Target, a transposase IS110-like N-terminal domain-containing protein from Actinomycetes: MAVPELWAGTDAGKAEHHCVVIDTEGKRKLSRRVANDEAALLQLIADVLALSGGEPVTWAIDLNAGGAALMIALLTDRFRMRFVEGLGSWVWCRQDLGCVC

Starting design, an 88-residue minibinder: PAAAAGSAEGLFMMRMMKLILRLPRLLRKTDSPDEIRDNLADSLVAMRDPHKVLRSFKSFVEDDEFSKKQKKTGRKAIKALKKEVDAA

Predicted structure:
């Protein structure tokens, strides 16, 4: 049985972000606009990780409009995702897969 | 093994997410399906797998965020984009 992976993309802005989550077939799992605020972003990231149910999540973040620093810090420092690579105005982070038992 | 971020699959997913995020922006700015088609068509046709992107557009246009009018506009734009992909 294939195990689905989730891909999260974020259109980052100074006041708010728009986060979308898709599976490998492109099916919508989440589409949400969130304030650029620590509590809101923590809730968003927690909801995406809960949605994945332990499946890997890859995050891509568009830095073009600015405002992404808080989300990047939360992903890396609080959720222990690793920065993997930049591509134009986009960066992406990958969740380290550890034991989740 | 986990897919690398810089792999061909990772690049495709990132480009697809860029297009997916443009659609909600366009739906908030215009009620013209032709304007949406014209904005997205060249980028979509150039994708490695445009049909996967079209399927994703269909999924996202139905989000509760959008009004009935926005959903109608989005569905028309997606139909026109599919014609562009099929003709390419």
């Amino acid at each position: 049985m294939a195990v689905p992976e989730l891909w999260a993309g974020t259109d980052a802005g100074k006041a708010e972000h728009h986060c979308v989550v898709i599976d490998t077939e492109g099916k919508r799992k989440l589409s949400r606009r969130v304030a650029n605020d620590e509590a809101a972003l923590l809730q968003l990231i927690a909801d995406v990780l809960a949605l994945s149910g332990g499946e890997p999540v890859t995050w891509a973040i568009d830095l073009n409009a600015g405002g992404a620093a808080l989300m990047i810090a939360l992903l890396t420092d609080r959720f222990r995702m690793r920065f993997v690579e930049g591509l134009g105005s986009w960066v992406w982070c990958r969740q380290d897969l550890g034991c989740v038992c | 093994p986990a897919a690398a971020a810089g792999s061909a699959e990772g690049l495709f997913m990132m480009r697809m997410m860029k297009l997916i995020l443009r659609l909600p922006r366009l739906l908030r700015k215009t009620d013209s399906p032709d304007e949406i088609r014209d904005n997205l068509a060249d980028s979509l046709v150039a994708m490695r797998d445009p049909h996967k992107v079209l399927r994703s557009f269909k999924s996202f246009v139905e989000d509760d965020e959008f009004s009935k009018k926005q959903k109608k506009t989005g569905r028309k734009a997606i139909k026109a984009l599919k014609k562009e992909v099929d003709a390419a």

The site lay mostly on the target's strands. Binder helix 1 covered a hydrophobic patch that included target Trp7, Val20, Ile22, Trp90 and Trp92, while helix 3 ran beside the target's Thr24 to Arg28 loop. All structures and outcomes here were computed, not measured.

## Design 1

The binder received glutamate in place of Ala5, leucine in place of Met13 and arginine in place of Ser59. On the target, the alanine had touched Val84 and Trp92, the methionine Trp7 and Ile22, and the serine Arg28. This sequence was predicted to bind far more loosely than the start. No reliable pose emerged, so contacts could not explain why.

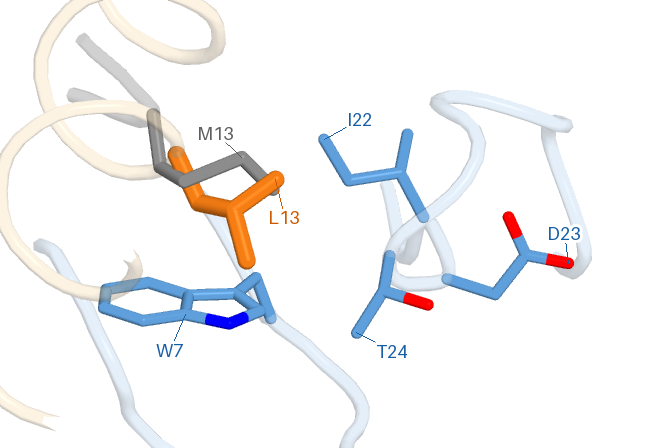
Leucine (orange) in place of binder Met13 (gray), with target Trp7, Ile22 and Thr24 in blue. These views use one predicted model apiece and draw its polar contacts as dashes; some don't hold up in repeat predictions, and the text doesn't count them.

## Design 2

The changes were glutamate in place of Ala4, which had no steady partner, and tyrosine in place of both Met13 and Phe60. In helix 3, Phe60 had rested against target Val20, Ile22, Arg28 and Ser31. The computed verdict was strongly detrimental. The binder could not be placed confidently; the added hydroxyls may have suited the hydrophobic patch poorly.

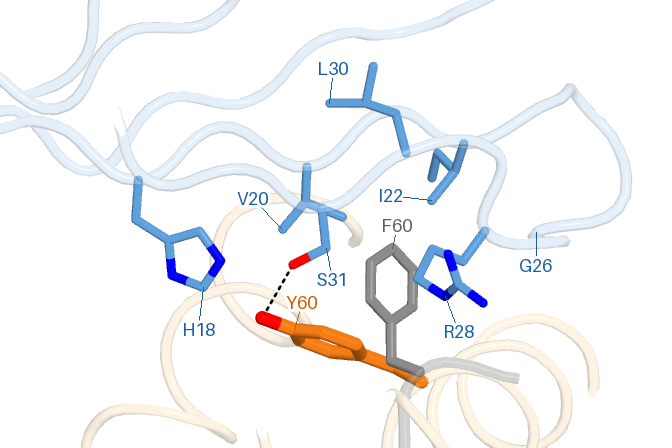
Tyrosine in place of binder Phe60, with target Val20, Ile22, Arg28 and Ser31.

## Design 3

This design had glutamate in place of Ala3 and Lys52, and alanine in place of Met14. Ala3 had been free, Lys52 had met target Thr24 and Glu25, and Met14 had reached target Ala60, Leu87, Trp90 and Trp92. Calculations indicated that the changes strongly disfavored complex formation. Binder Ala14 kept only the tryptophans, and Glu52 hardly reached target Glu25. Lost hydrophobic burial and charge repulsion were both plausible causes.

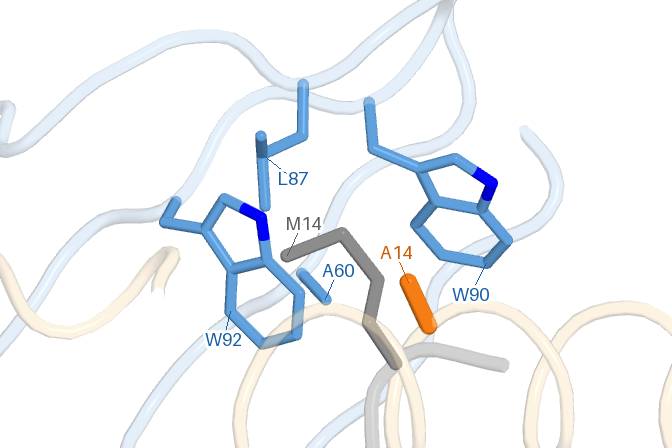
Alanine in place of binder Met14, with target Ala60, Leu87, Trp90 and Trp92.

## Design 4

Asparagine went in place of Ser56, which had hydrogen-bonded to the backbone of target Gly26, and of Glu65, which had grazed target His18 and Ser31. The predicted outcome for engagement was a loss. Binder Asn65 gained hydrogen bonds to target Ser31, but Asn56 lacked the serine's bond, perhaps being too long for that spot.

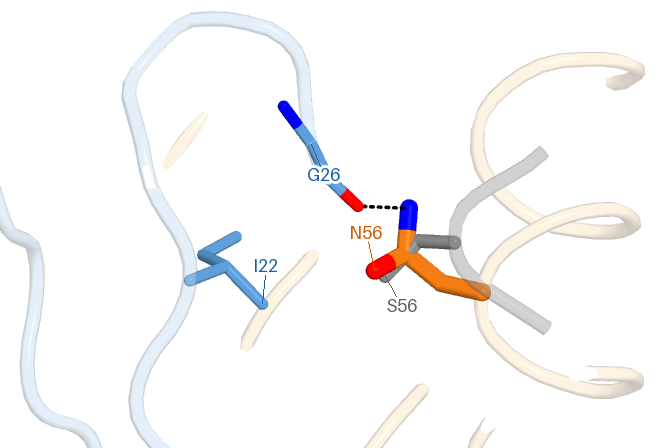
Asparagine in place of binder Ser56, with target Ile22 and Gly26.

## Design 5

The N-terminal loop took threonine in place of the unengaged Ala4 and glutamine in place of Ala5, neighbor to target Val84 and Trp92. This binder was predicted to bind about as strongly as the start, which remained the running best. Its Thr4 hydrogen-bonded to target Glu85 and touched Trp92, possibly offsetting the glutamine's poorer contact.

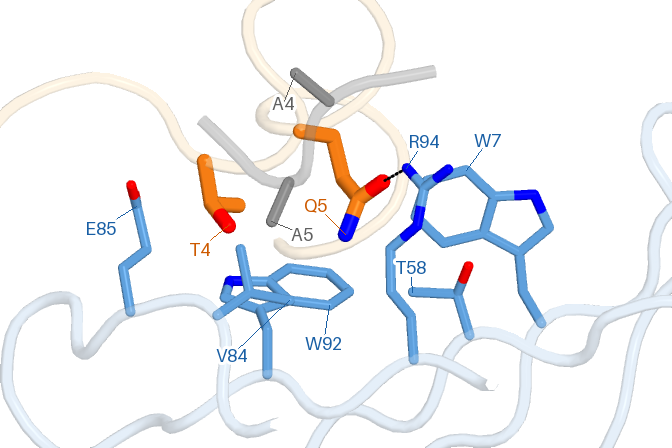
Threonine and glutamine in place of binder Ala4 and Ala5, with target Val84, Glu85 and Trp92.

## Design 6

The changes were proline in place of Ala2, leucine in place of Ala5 and glutamine in place of Ser59. Ala2 had brushed target Arg94, Ala5 had touched target Val84 and Trp92, and Ser59 had hydrogen-bonded to target Arg28. This sequence was predicted to bind more tightly and became the running best, carrying all three changes forward.

On the target, the proline lay against Pro56 and Arg94, the leucine added Trp7 and Arg94, and the glutamine kept the hydrogen bonds while leaning on Lys27 and Arg28. More buried surface probably helped, though no single change could be credited.

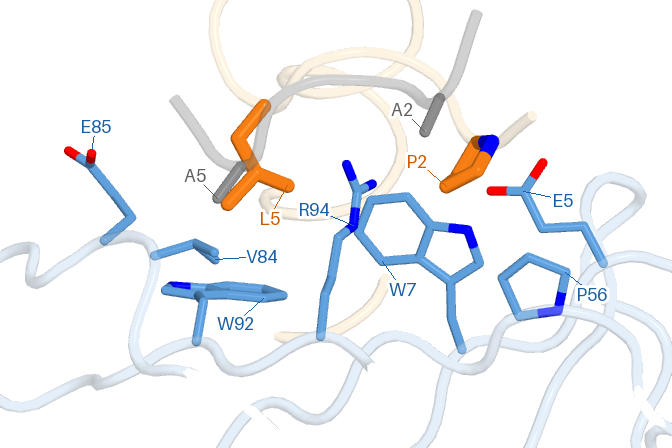
Proline and leucine in place of binder Ala2 and Ala5, with target Trp7, Pro56, Val84, Trp92 and Arg94.

## Design 7

Next came isoleucine in place of Leu21, glutamine in place of Ser56 and lysine in place of Glu62. Leu21, in helix 1, had covered target Gly9, Thr10, Val20 and Trp90; Ser56 had bonded to target Gly26, and Glu62 had skimmed target Arg28. The modelled verdict was strongly detrimental. Binder Ile21 kept most contacts, Lys62 made no steady ones, and Gln56 lost the backbone hydrogen bond, a possible contributor.

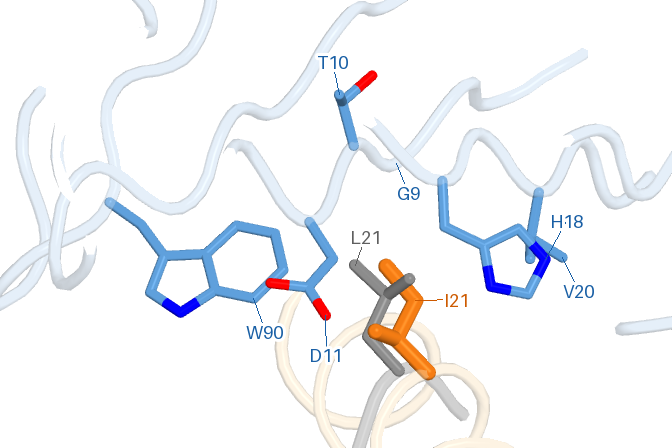
Isoleucine in place of binder Leu21, with target Gly9, Thr10, Val20 and Trp90.

## Design 8

This design had alanine in place of Leu5, arginine in place of Lys18 and glutamine in place of Lys52. Leu5 had spanned target Trp7, Val84, Trp92 and Arg94, Lys18 had touched target Trp90, and Lys52 had salt-bridged target Glu25. Calculations indicated that the changes disfavored complex formation. Binder Arg18 and Gln52 gained hydrogen bonds to the target backbone, apparently too little to repay the lost salt bridge and leucine contacts.

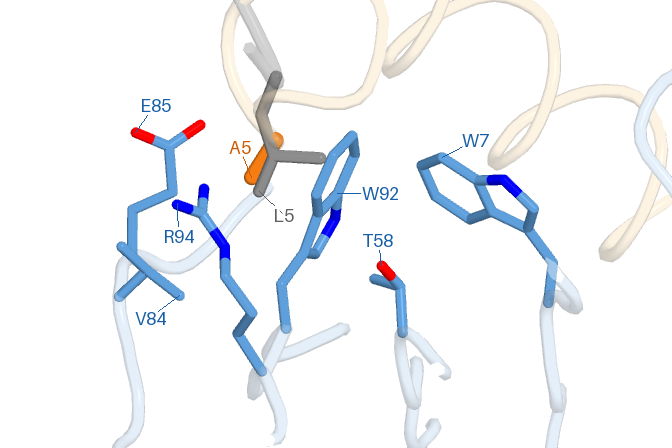
Alanine in place of binder Leu5, with target Trp7, Val84, Trp92 and Arg94.

## Design 9

Methionine went in place of Leu5, beside target Trp7 and Arg94, and glutamate in place of Asp63, which had salt-bridged target Arg28. The predicted outcome for engagement was a loss. Binder Glu63 kept the bridge, Met5 traded target Arg94 for Thr58, and binder Pro2 left target Pro56. Leucine's branched shape may have seated the loop better.

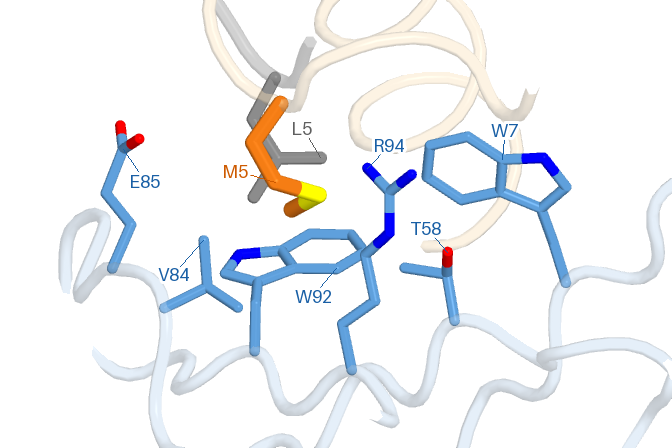
Methionine in place of binder Leu5, with target Trp7, Thr58, Val84 and Arg94.

## Design 10

The changes were glycine in place of Ala3, serine in place of Gln59 and methionine in place of Phe60. The first two had made backbone hydrogen bonds to target Arg94 and Arg28, respectively; Phe60 had covered target Val20, Ile22, Arg28 and Ser31. This binder was predicted to bind far more weakly than the running best. Those backbone bonds vanished, and Met60 reached only target Val20, suggesting that a flexible chain replaced the broad ring poorly.

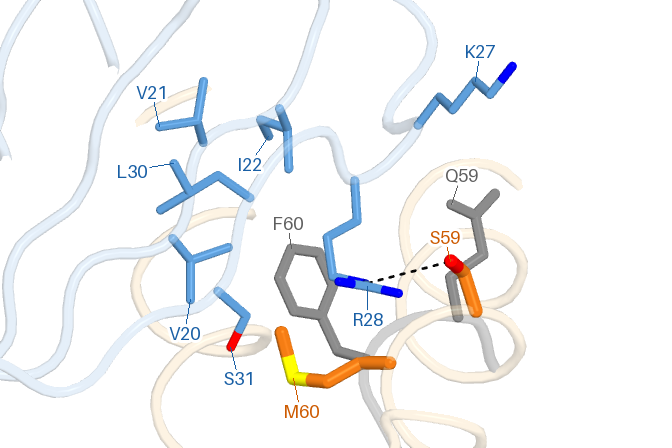
Serine and methionine in place of binder Gln59 and Phe60, with target Val20, Ile22, Lys27 and Arg28.

## Design 11

The binder took leucine in place of Met13, isoleucine in place of Phe60 and glutamate in place of Asp63. The first two had shared target Ile22, and Asp63 had paired with target Arg28. In the model, this sequence bound far more loosely. The salt bridge survived, but neither Leu13 nor Ile60 reached target Ile22, probably leaving the hydrophobic patch poorly covered.

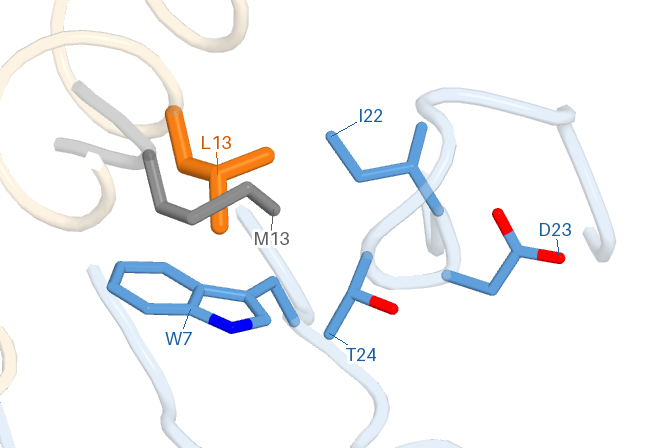
Leucine in place of binder Met13, with target Trp7, Ile22 and Thr24.

## Design 12

Alanine in place of Leu5 and arginine in place of Lys18 returned, this time with Lys52 intact. The leucine had touched target Trp7, Val84, Trp92 and Arg94, and Lys18 target Trp90. The computed verdict was detrimental. Binder Arg18 still met target Trp90, whereas Ala5 kept only target Trp92, making the missing leucine the likelier cause.

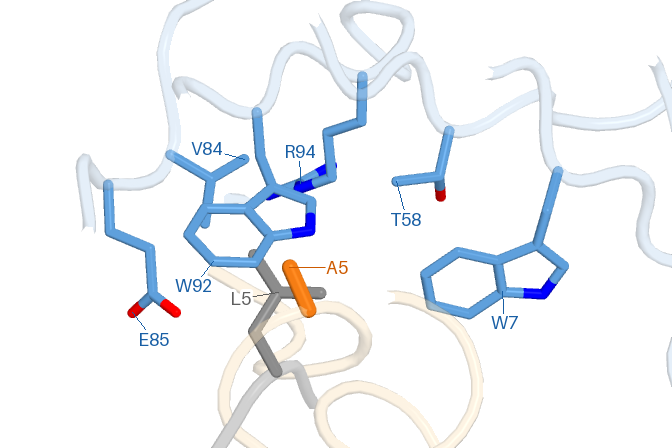
Alanine in place of binder Leu5, with target Trp7, Val84, Trp92 and Arg94.

## Design 13

This design had valine in place of Leu5, asparagine in place of Lys18 and proline in place of Phe60, whose target partners had included Trp7, Trp90 and Ile22, respectively. Calculations indicated that the changes strongly disfavored complex formation. The pose shifted, binder Val5 missed target Trp7 and Arg94, and Pro60 had no steady partner. Besides removing the aromatic ring, proline may have distorted helix 3.

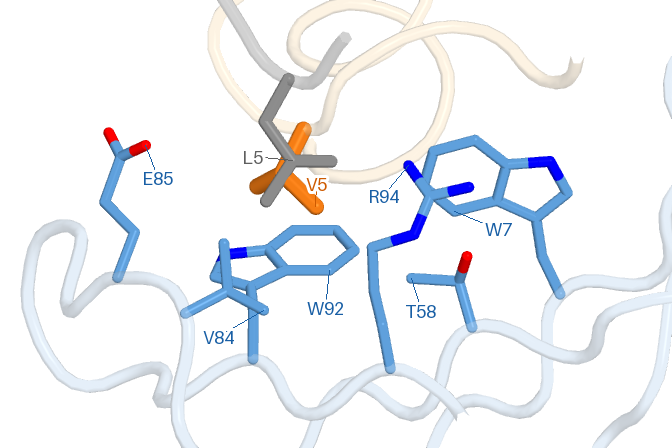
Valine in place of binder Leu5, with target Trp7, Val84, Glu85 and Trp92.

## Design 14

Methionine went in place of Ala3, whose backbone had hydrogen-bonded to target Arg94, and aspartate in place of Glu65, which had bonded to target His18. The predicted outcome for engagement was an improvement, and both changes entered the running best. Binder Met3 kept its bond, added another to target Glu5, and lay against target Trp7 and Thr24; Asp65 salt-bridged target Arg33. Either the extra burial or the new polar contacts could have explained the gain.

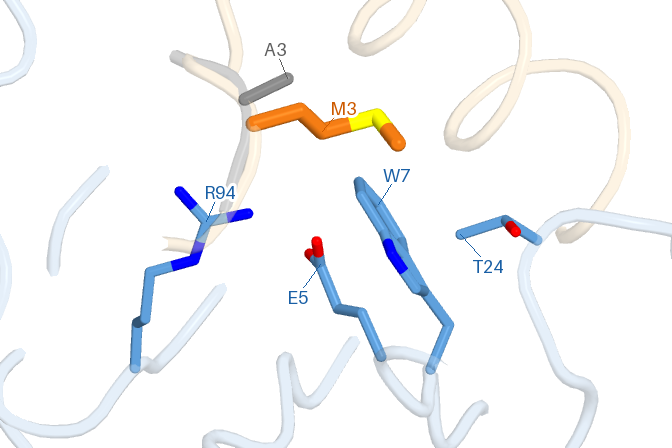
Methionine in place of binder Ala3, with target Glu5, Trp7, Thr24 and Arg94.

## Design 15

The changes were isoleucine in place of Leu21, leucine in place of Lys52 and glutamate in place of Asp65. Leu21 had sat by target Val20 and Trp90, and the others had salt-bridged target Glu25 and Arg33. This binder was predicted to bind more weakly than the running best. Its Ile21 kept the leucine's contacts, but both bridges and the lysine's hydrogen bond to target Thr24 disappeared, which pointed to the polar losses.

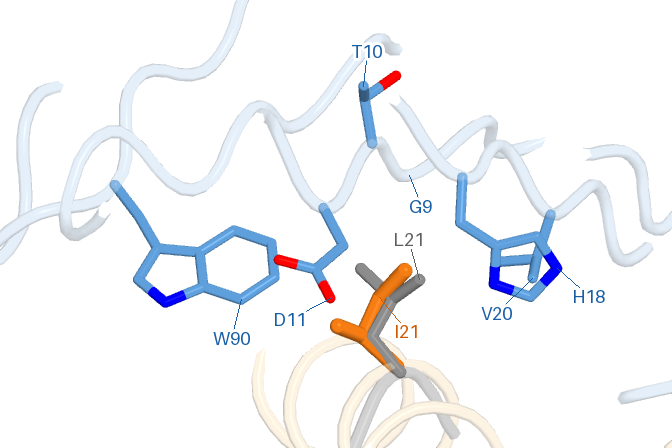
Isoleucine in place of binder Leu21, with target Gly9, Asp11, Val20 and Trp90.

## Design 16

Asparagine went in place of binder Arg28, which had sat near the like-charged target Arg33, and leucine in place of Ser56, partner of target Gly26. This sequence was predicted to bind more loosely. Binder Asn28 scarcely reached target Arg33, while Leu56 touched more of the target but could not make serine's hydrogen bond. That bond may have mattered more than added contact or relieved repulsion.

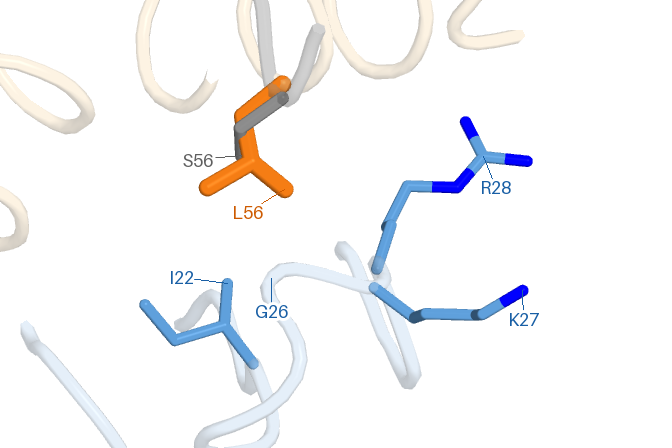
Leucine in place of binder Ser56, with target Ile22, Gly26, Lys27 and Arg28.

## Design 17

The binder took methionine in place of Lys18, valine in place of Pro24 and serine in place of Asp63, which had contacted target Trp90, His18 and Ser31, respectively. The computed verdict was beneficial, and all three changes were kept. On the target, the methionine reached both Trp90 and Trp92, the valine stayed on His18, and the serine touched Arg28. Methionine's fit against aromatic rings, or a more regular helix 1 without proline, may have helped.

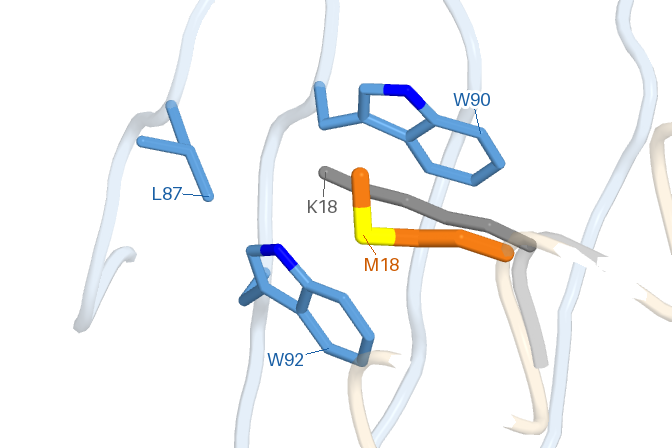
Methionine in place of binder Lys18, with target Leu87, Trp90 and Trp92.

## What the predictions favored

Design 17 was the overall best, predicted to bind far better than the start: PPMALGSAEGLFMMRMMMLILRLVRLLRKTDSPDEIRDNLADSLVAMRDPHKVLRSFKQFVESDDFSKKQKKTGRKAIKALKKEVDAA

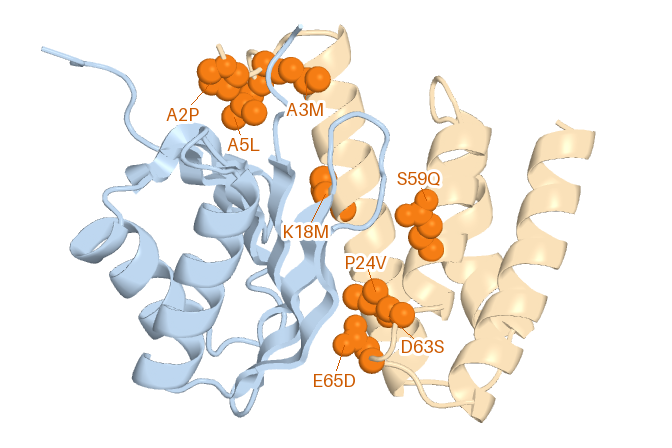
The final complex, with the target pale blue, the binder pale orange and side chains that differ from the start as orange spheres.

Changes always came in groups, so preferences at single positions remained inferences. The predictions favored broad hydrophobic cover of target Trp7, Val20, Ile22, Trp90 and Trp92. Binder helix 1 supplied it through methionines at 13, 14, 16, 17 and 18, with Ile20 and Leu21. The binder's N-terminal loop extended it with Pro2, Met3 and Leu5, and helix 3 added the ring of Phe60.

Around that core, the favored binder had a small hydrogen-bond donor, Ser56, at target Gly26, and Gln59 along the backbone of target Arg28. Its positive charges faced target acids: Lys52 met target Glu25, and Arg25, never varied, met target Asp11 and Asp62.

The predictions went against designs that replaced binder Phe60 or Met13, even with similar residues, or trimmed Met14. They also disfavored those that gave up Leu5, enlarged Ser56, removed the positive charge of Lys52 or put isoleucine in place of Leu21.